Engineer: How does a nanobody grip a surface that mixes greasy aromatic rings with charged arginines and aspartates? That is the problem at this site on a DDE family transposase from Streptomycetaceae.

The target, possibly one domain of the protein: MFAVELSFTVDRVGVPPSTETVEASVLRNGCGGRTRLEHLRVRRIAQAMFVVAFLAARTAGDASDFARRIGWQVSAELRHLQYIGQRVWTGDDF

The starting nanobody: QVQLQESGGGLVQAGGSLRLSCAASGNDFSDLNGGWYRQAPGKEREFVAGILEPFTLYADSVKGRFTISRDNAKNTVYLQMNSLKPEDTAVYYCAARKFGFRPYYWGQGTQVTVSS

Predicted starting complex, target first:
């Protein structure tokens, strides 16, 4: 299992999506393929939105690629939210 | 604000076991990453284990010997240390943070000494 953190910026104008709306979008886009989304957590801090996806994948690279696809799809579905990248967690994240 | 209190350190013979506890007070601990770090004399602090349920991560040097766990009802993170080696001798620190955040909350540390 891998933990992959997705990062988004939240627009300063308009009404950004709630954490619940982002969670639902990730779950919708987390289907299909060999990598499996097992669990997630969503947190907003000021003008940033963070999603940690817990992924059953063969490699960290597969997990990262799956998370990147989700990040772009969520950004395409939801207004006022811009995907900026993903990162596989290491000890530095605890 | 979160305050962390470690306990369970001490002196143990090589091959022995210890269980460290890190009790948190303040806000809801279930939303925080839990972590253990250690620092031996003359060395930099190094990562030992981390948890954000259901995910756990271990340093390679402790995999298979140490187990991190959490009891959210007690706001406590545990480190079960088995098959201890003299190389595990260090001050062990509990850490917590919300993911995406820079500031850590740190405990004061608890000494673990493994004798030959």
């Amino acid at each position: 299992m891998f933990a992959v953190e997705l990062s988004f910026t939240v627009d300063r104008v308009g009404v950004p999506p709630s954490t619940e709306t982002v969670e639902a979008s990730v779950l919708r886009n987390g289907c299909g393929g060999r990598t499996r989304l097992e669990h997630l957590r969503v947190r907003r801090i000021a003008q940033a939105m963070f999603v940690v996806a817990f992924l059953a994948a063969r490699t960290a690279g597969d997990a990262s690629d799956f998370a990147r696809r989700i990040g772009w799809q969520v950004s395409a579905e939801l207004r006022h939210l811009q995907y900026i990248g993903q990162r596989v967690w290491t000890g530095d994240d605890f | 604000q979160v305050q962390l209190q470690e306990s369970g350190g001490g002196l143990v013979q090589a091959g022995g076991s210890l269980r460290l506890s890190c009790a948190a007070s303040g806000n809801d601990f279930s939303d925080l990453n839990g972590g253990w770090y250690r620092q031996a004399p003359g060395k930099e602090r190094e990562f030992v284990a981390g948890i954000l349920e259901p995910f756990t991560l271990y340093a390679d040097s402790v995999k298979g010997r140490f187990t991190i766990s959490r009891d959210n009802a007690k706001n406590t993170v545990y480190l079960q240390m088995n098959s201890l080696k003299p190389e595990d001798t260090a001050v062990y620190y509990c850490a917590a943070r919300k993911f995406g955040f820079r500031p850590y909350y740190w405990g004061q540390g608890t000494q673990v000494t493994v004798s030959s």

Analyst: Every structure and outcome here is a computed prediction, untested by experiment. Numbering is sequential along each chain, with no antibody scheme. Each mutant puts replacements into the running best, initially the starting nanobody.

Engineer: What does p.Phe55Ile do in CDR2?

Analyst: It scores far below the start. The binder's Phe55 rests against target Met1, Phe2, Ala3, Phe54 and Phe94. With isoleucine there is no reliable pose, perhaps because this patch needs a broad, nonpolar ring.

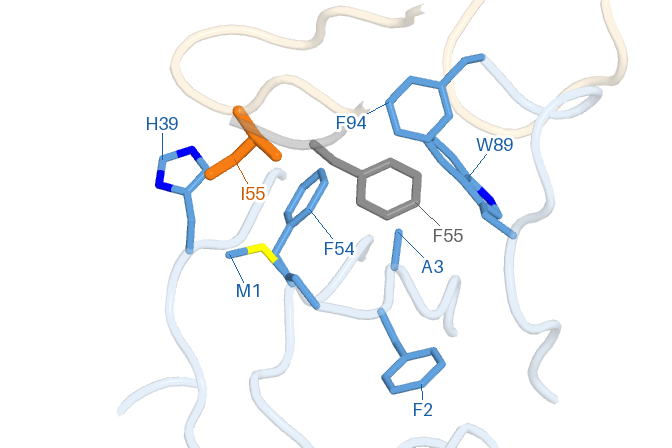
The p.Phe55Ile site, with the old side chain gray, the new one orange and target residues, including Phe2, Phe54 and Phe94, blue. Throughout, dashed lines are the polar contacts of just the one model drawn; the description keeps to bonds found in a majority of the models.

Engineer: And p.Glu53Leu in CDR2 with p.Tyr104Arg in CDR3?

Analyst: The modelled interface deteriorates sharply, leaving the placement uncertain. Originally, Glu53's backbone hydrogen-bonds to target Arg41, while Tyr104 bonds to the target's Asp92 backbone and lies against its Phe94. Either replacement could be responsible.

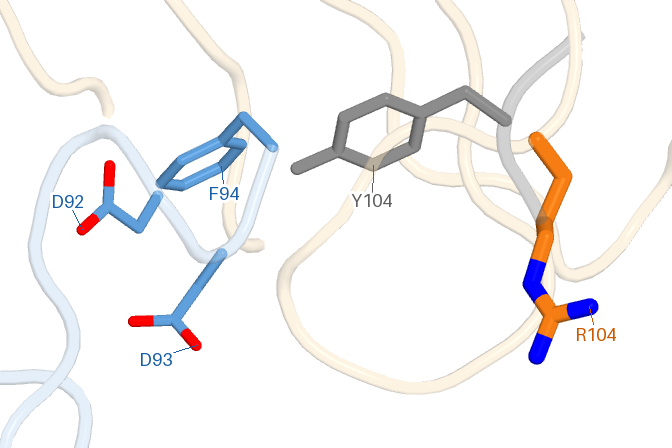
Here p.Tyr104Arg is overlaid on the earlier pose, beside target Asp92, Asp93 and Phe94.

Engineer: What about p.Gly50Glu in CDR2?

Analyst: It is expected to hurt greatly. Gly50 only grazes target Phe94, and the mutant finds no dependable pose. A charged side chain may fit poorly beside that ring.

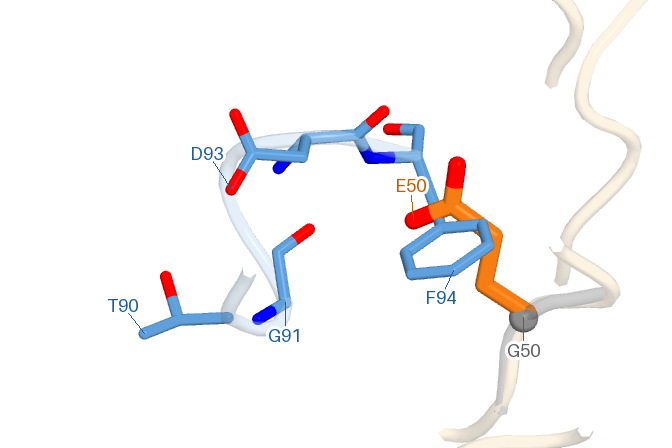
The earlier pose carries an overlay of p.Gly50Glu near target Asp93 and Phe94.

Engineer: Next door, p.Ile51Met?

Analyst: This scores far below the start too, with no trustworthy placement. Ile51 hardly reaches target Phe94, so contacts don't explain the drop.

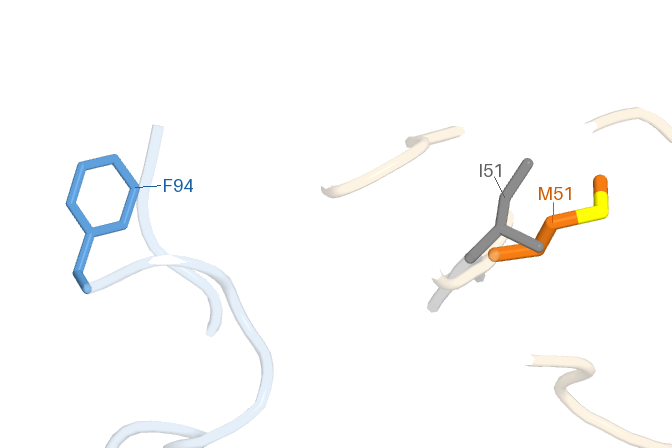
The replacement p.Ile51Met appears with target Phe94.

Engineer: How does p.Phe55His fare with p.Gly100Ala in CDR3?

Analyst: The pair is expected to hurt badly, and its pose is unresolved. Histidine offers a smaller, more polar ring to Phe55's hydrophobic partners, a plausible mismatch. Gly100 merely brushes target Glu5, Ile45 and Phe50, but alanine could alter the loop.

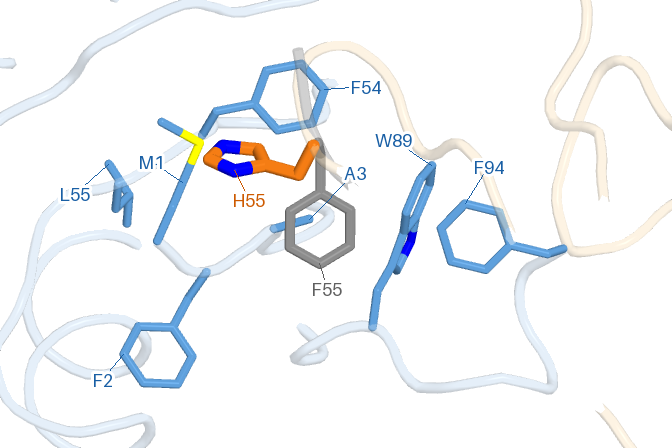
An overlay on the earlier pose shows p.Phe55His among target Phe2, Phe54 and Phe94.

Engineer: And p.Ser30Thr in CDR1?

Analyst: It scores above the start and becomes the running best. Ser30's backbone hydrogen bond to target Arg41 gives way to a faint contact with target Arg43, which doesn't account for the gain.

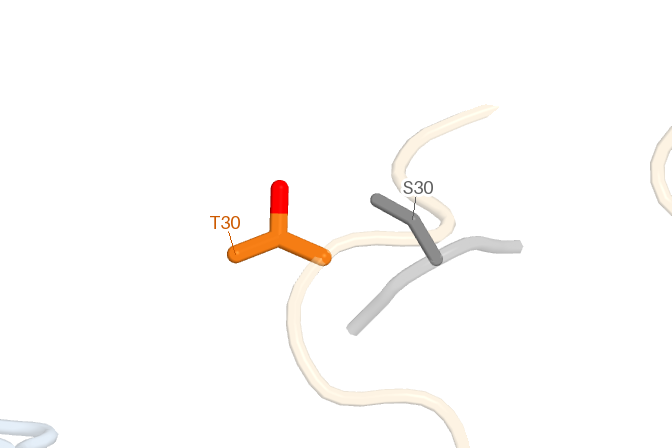
For p.Ser30Thr, the old binder is laid onto the new pose.

Engineer: What follows from p.Lys98Glu and p.Phe99Asp in CDR3?

Analyst: The modelled interface deteriorates severely, with no credible pose. Lys98 sits against the like-charged target Arg43, so acids might seem suitable. However, Phe99 contacts target Arg41, Val42, Arg43, Phe50, Val52 and Trp89, and aspartate probably cannot replace that packing.

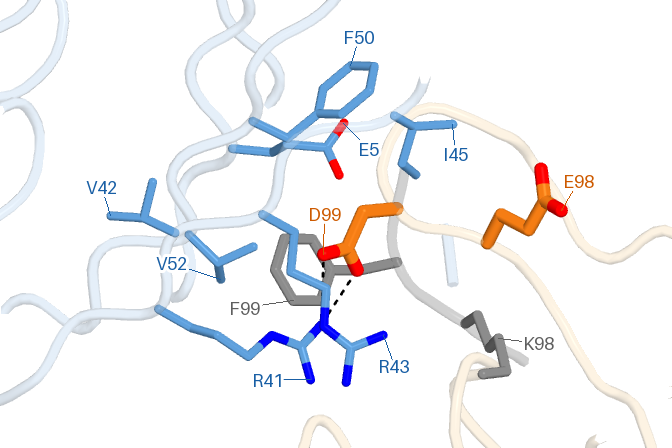
Both p.Lys98Glu and p.Phe99Asp are drawn near target Arg41, Arg43 and Phe50.

Engineer: Back in CDR1, p.Asp31Tyr?

Analyst: It scores far below the running best and cannot be placed reliably. Asp31 only skims target Arg41 and Arg43, but its negative charge may complement them.

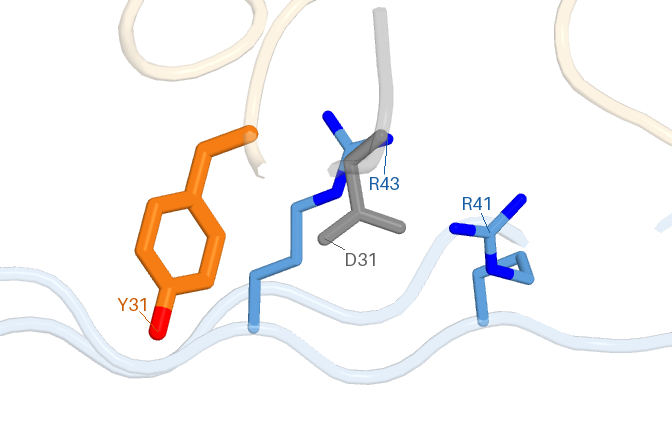
Target Arg41 and Arg43 accompany p.Asp31Tyr.

Engineer: What does p.Phe99Gly do alone?

Analyst: It is expected to hurt greatly. Glycine removes the ring lying against target Phe50, Val52 and Trp89, and no clear pose survives. Lost packing and a looser loop are plausible causes.

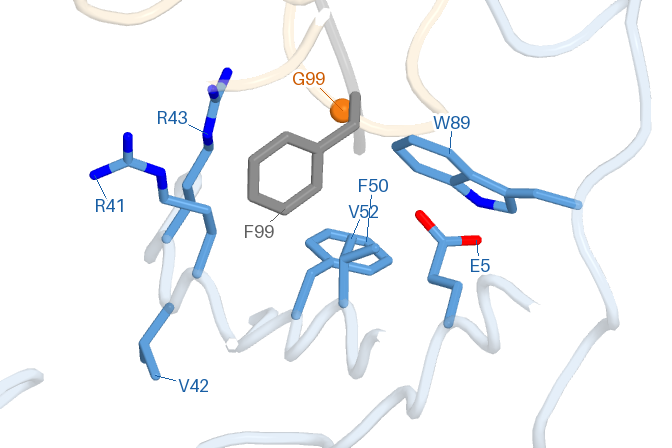
The p.Phe99Gly site is shown with target Phe50, Val52 and Trp89.

Engineer: And p.Arg97His with p.Phe99Leu, both in CDR3?

Analyst: Together they score far below the running best, without a settled pose. Arg97 leans on target Phe94, which histidine may not reach, while leucine lacks Phe99's flat face. Their effects cannot be separated.

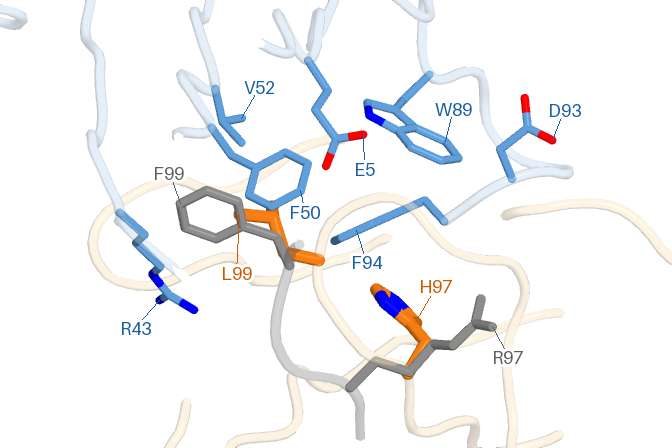
This view shows p.Arg97His and p.Phe99Leu with target Phe50, Trp89 and Phe94.

Engineer: What about p.Leu57Ile in CDR2?

Analyst: The modelled interface deteriorates markedly, and the pose becomes doubtful. Leu57 lies against target Thr90 and Phe94. Isoleucine branches closer to the backbone, so shape may matter here.

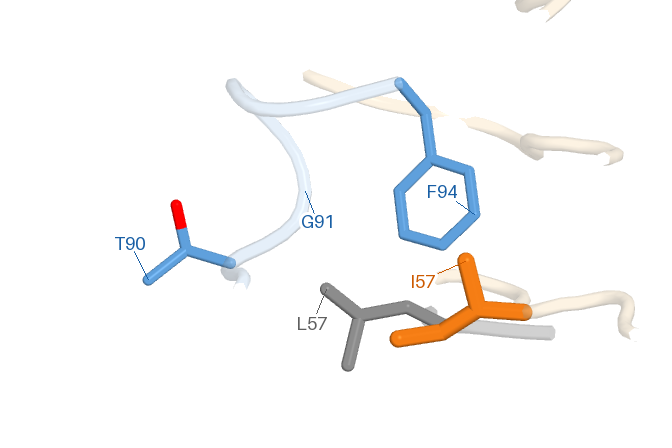
Target Thr90, Gly91 and Phe94 appear beside p.Leu57Ile.

Engineer: How about p.Asp31Val and p.Gly35Pro in CDR1?

Analyst: They are expected to hurt severely, leaving no convincing placement. Valine removes the charge near target Arg41 and Arg43. Gly35 just brushes target Phe94, but proline could distort the backbone there.

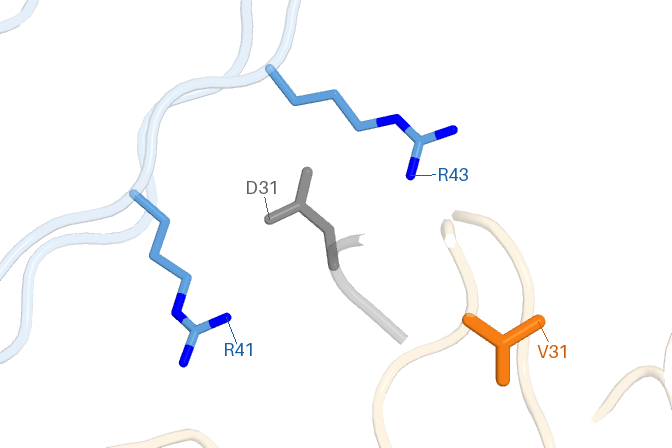
Laid onto the earlier pose, p.Asp31Val is shown with target Arg41 and Arg43.

Engineer: And p.Gly34Val in CDR1 with p.Leu52Tyr in CDR2?

Analyst: The modelled interface improves, and both carry forward. Val34 grazes target Phe94 as glycine does. Tyr52 keeps leucine's target partners, Arg41, Phe54 and Trp89, which may suit an aromatic ring, though neither replacement is isolated. Elsewhere, binder Asp31 gains a salt bridge to target Arg43, and binder Tyr37 and Pro54 gain packing. Binder Glu53 loses its backbone bond, and Phe99 its contact with target Val42.

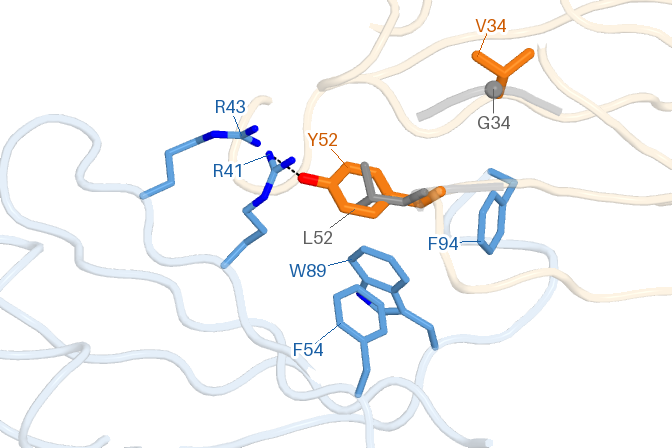
The pair p.Gly34Val and p.Leu52Tyr appears with target Arg41, Phe54, Trp89 and Phe94.

Engineer: What does p.Arg97Ser do on that background?

Analyst: It scores far below the new running best, with no dependable pose. Although near the like-charged target Arg87, Arg97 now forms a salt bridge with target Asp93 and bonds to the target's Asp92 backbone. Short, neutral serine probably cannot substitute.

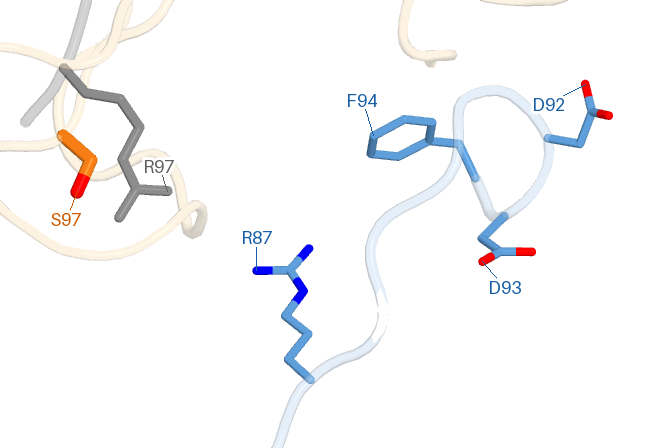
Target Arg87, Asp92 and Asp93 are drawn around p.Arg97Ser.

Engineer: And p.Phe55Asp with p.Arg97Pro?

Analyst: The modelled interface deteriorates drastically, and the placement is unclear. Aspartate brings charge to Phe55's hydrophobic patch, while proline removes the side chain that pairs with target Asp93. Both could contribute.

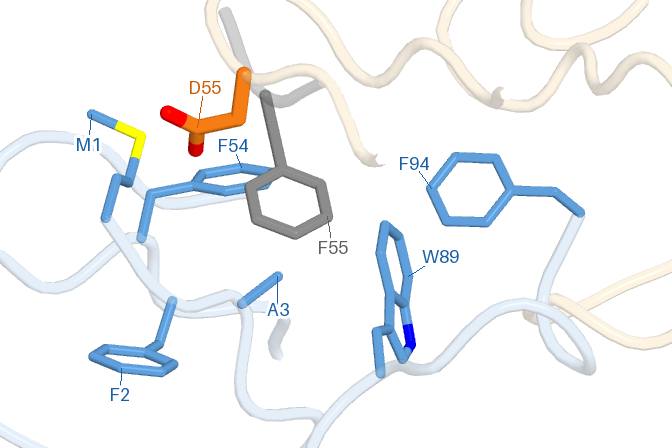
Superimposed on the earlier pose, p.Phe55Asp sits near target Phe54, Trp89 and Phe94.

Engineer: What about p.Phe29Ile in CDR1 with p.Glu53Val in CDR2?

Analyst: This mutant scores above the running best and replaces it. Neither position holds a consistent target contact before or after. Binder Phe101 gains packing on target Arg43, and Tyr104 on target Phe94, while Asp31's salt bridge and Leu57's contact with that Phe94 disappear. These mixed shifts leave the gain unexplained.

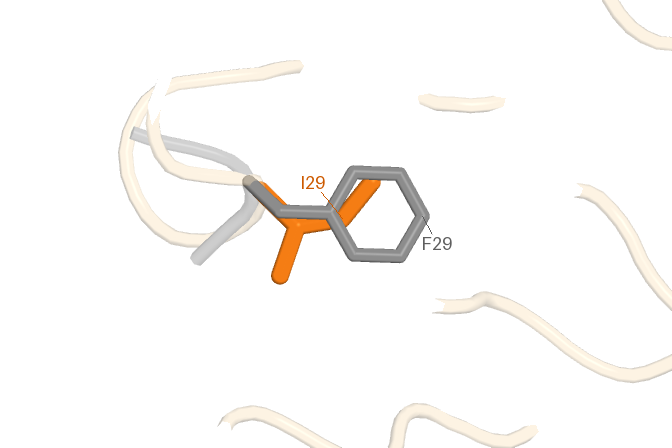
The replacement p.Phe29Ile is shown with no target residue close enough to draw.

Engineer: In CDR3, p.Phe99Leu with p.Phe101Glu?

Analyst: That scores below the running best. Leu99 keeps most of phenylalanine's contacts, including the backbone bond to target Arg43, but swaps target Arg41 for Glu5. Glu101 trades packing on target Arg43 and Ile45 for a salt bridge to that arginine. Binder Thr30 and Val53 gain backbone bonds to target Arg41, while Asp31 loses its bond to target Arg43. The new polar contacts may not repay the lost rings.

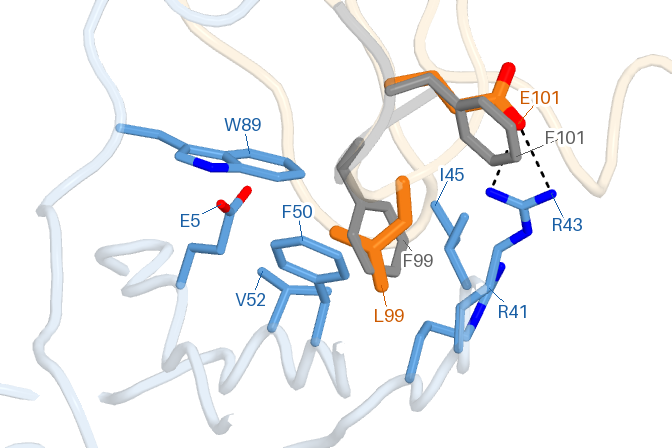
Here p.Phe99Leu and p.Phe101Glu appear with target Glu5, Arg43 and Ile45.

Engineer: And p.Lys98Leu with p.Phe99Leu?

Analyst: They are expected to hurt greatly. Leu98 scarcely reaches target Arg43, which lysine lies against. Leu99 again swaps target Arg41 for Glu5, and now loses its backbone bond to target Arg43. Binder Phe101 also leaves that arginine, suggesting that lost contacts outweigh any relief of charge repulsion.

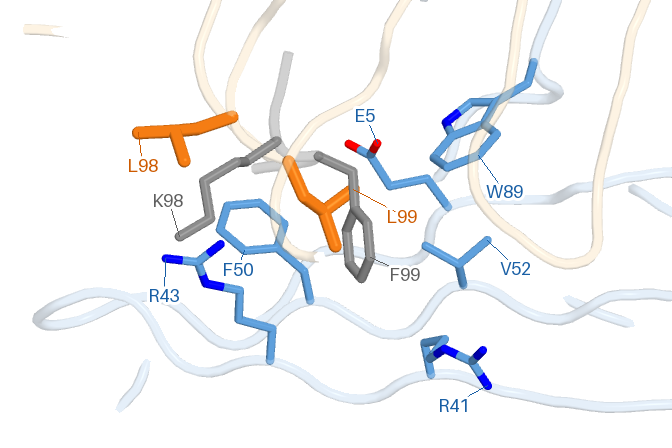
Target Arg43, Phe50 and Trp89 are drawn with p.Lys98Leu and p.Phe99Leu.

Engineer: Which design is best overall?

Analyst: The one carrying p.Phe29Ile, p.Ser30Thr, p.Gly34Val, p.Leu52Tyr and p.Glu53Val. It scores far above the start, with a confidently predicted interface.

Its sequence: QVQLQESGGGLVQAGGSLRLSCAASGNDITDLNVGWYRQAPGKEREFVAGIYVPFTLYADSVKGRFTISRDNAKNTVYLQMNSLKPEDTAVYYCAARKFGFRPYYWGQGTQVTVSS

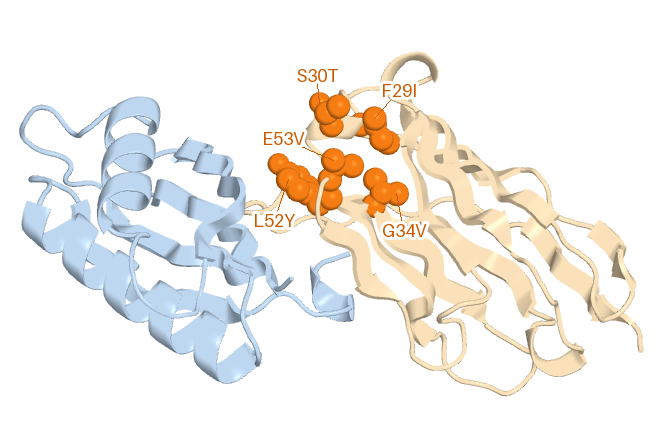
The whole final complex has the target pale blue, the binder pale orange and side chains differing from the start as orange spheres.

Engineer: So what does this target want from a binder?

Analyst: The predictions favor aromatic rings on its hydrophobic patches: binder Phe55 against the target's N-terminus and Phe54, Phe99 against target Phe50, Val52 and Trp89, and Tyr52 against target Arg41 and Trp89. Binder Asn33, Tyr37, Phe47 and Tyr104 hold the target's C-terminal end through packing and hydrogen bonds to its backbone.

They also favor a long, positive side chain at binder position 97 facing target Asp93, leucine at 57, and Asp31, Lys98 and Phe101 around target Arg43. They argue against shrinking or charging the rings at binder positions 55 and 99, putting glutamate at 50, or assuming that conservative swaps at 51 and 57 are harmless. The predicted gains come from changes around the main aromatic contacts that leave those rings in place.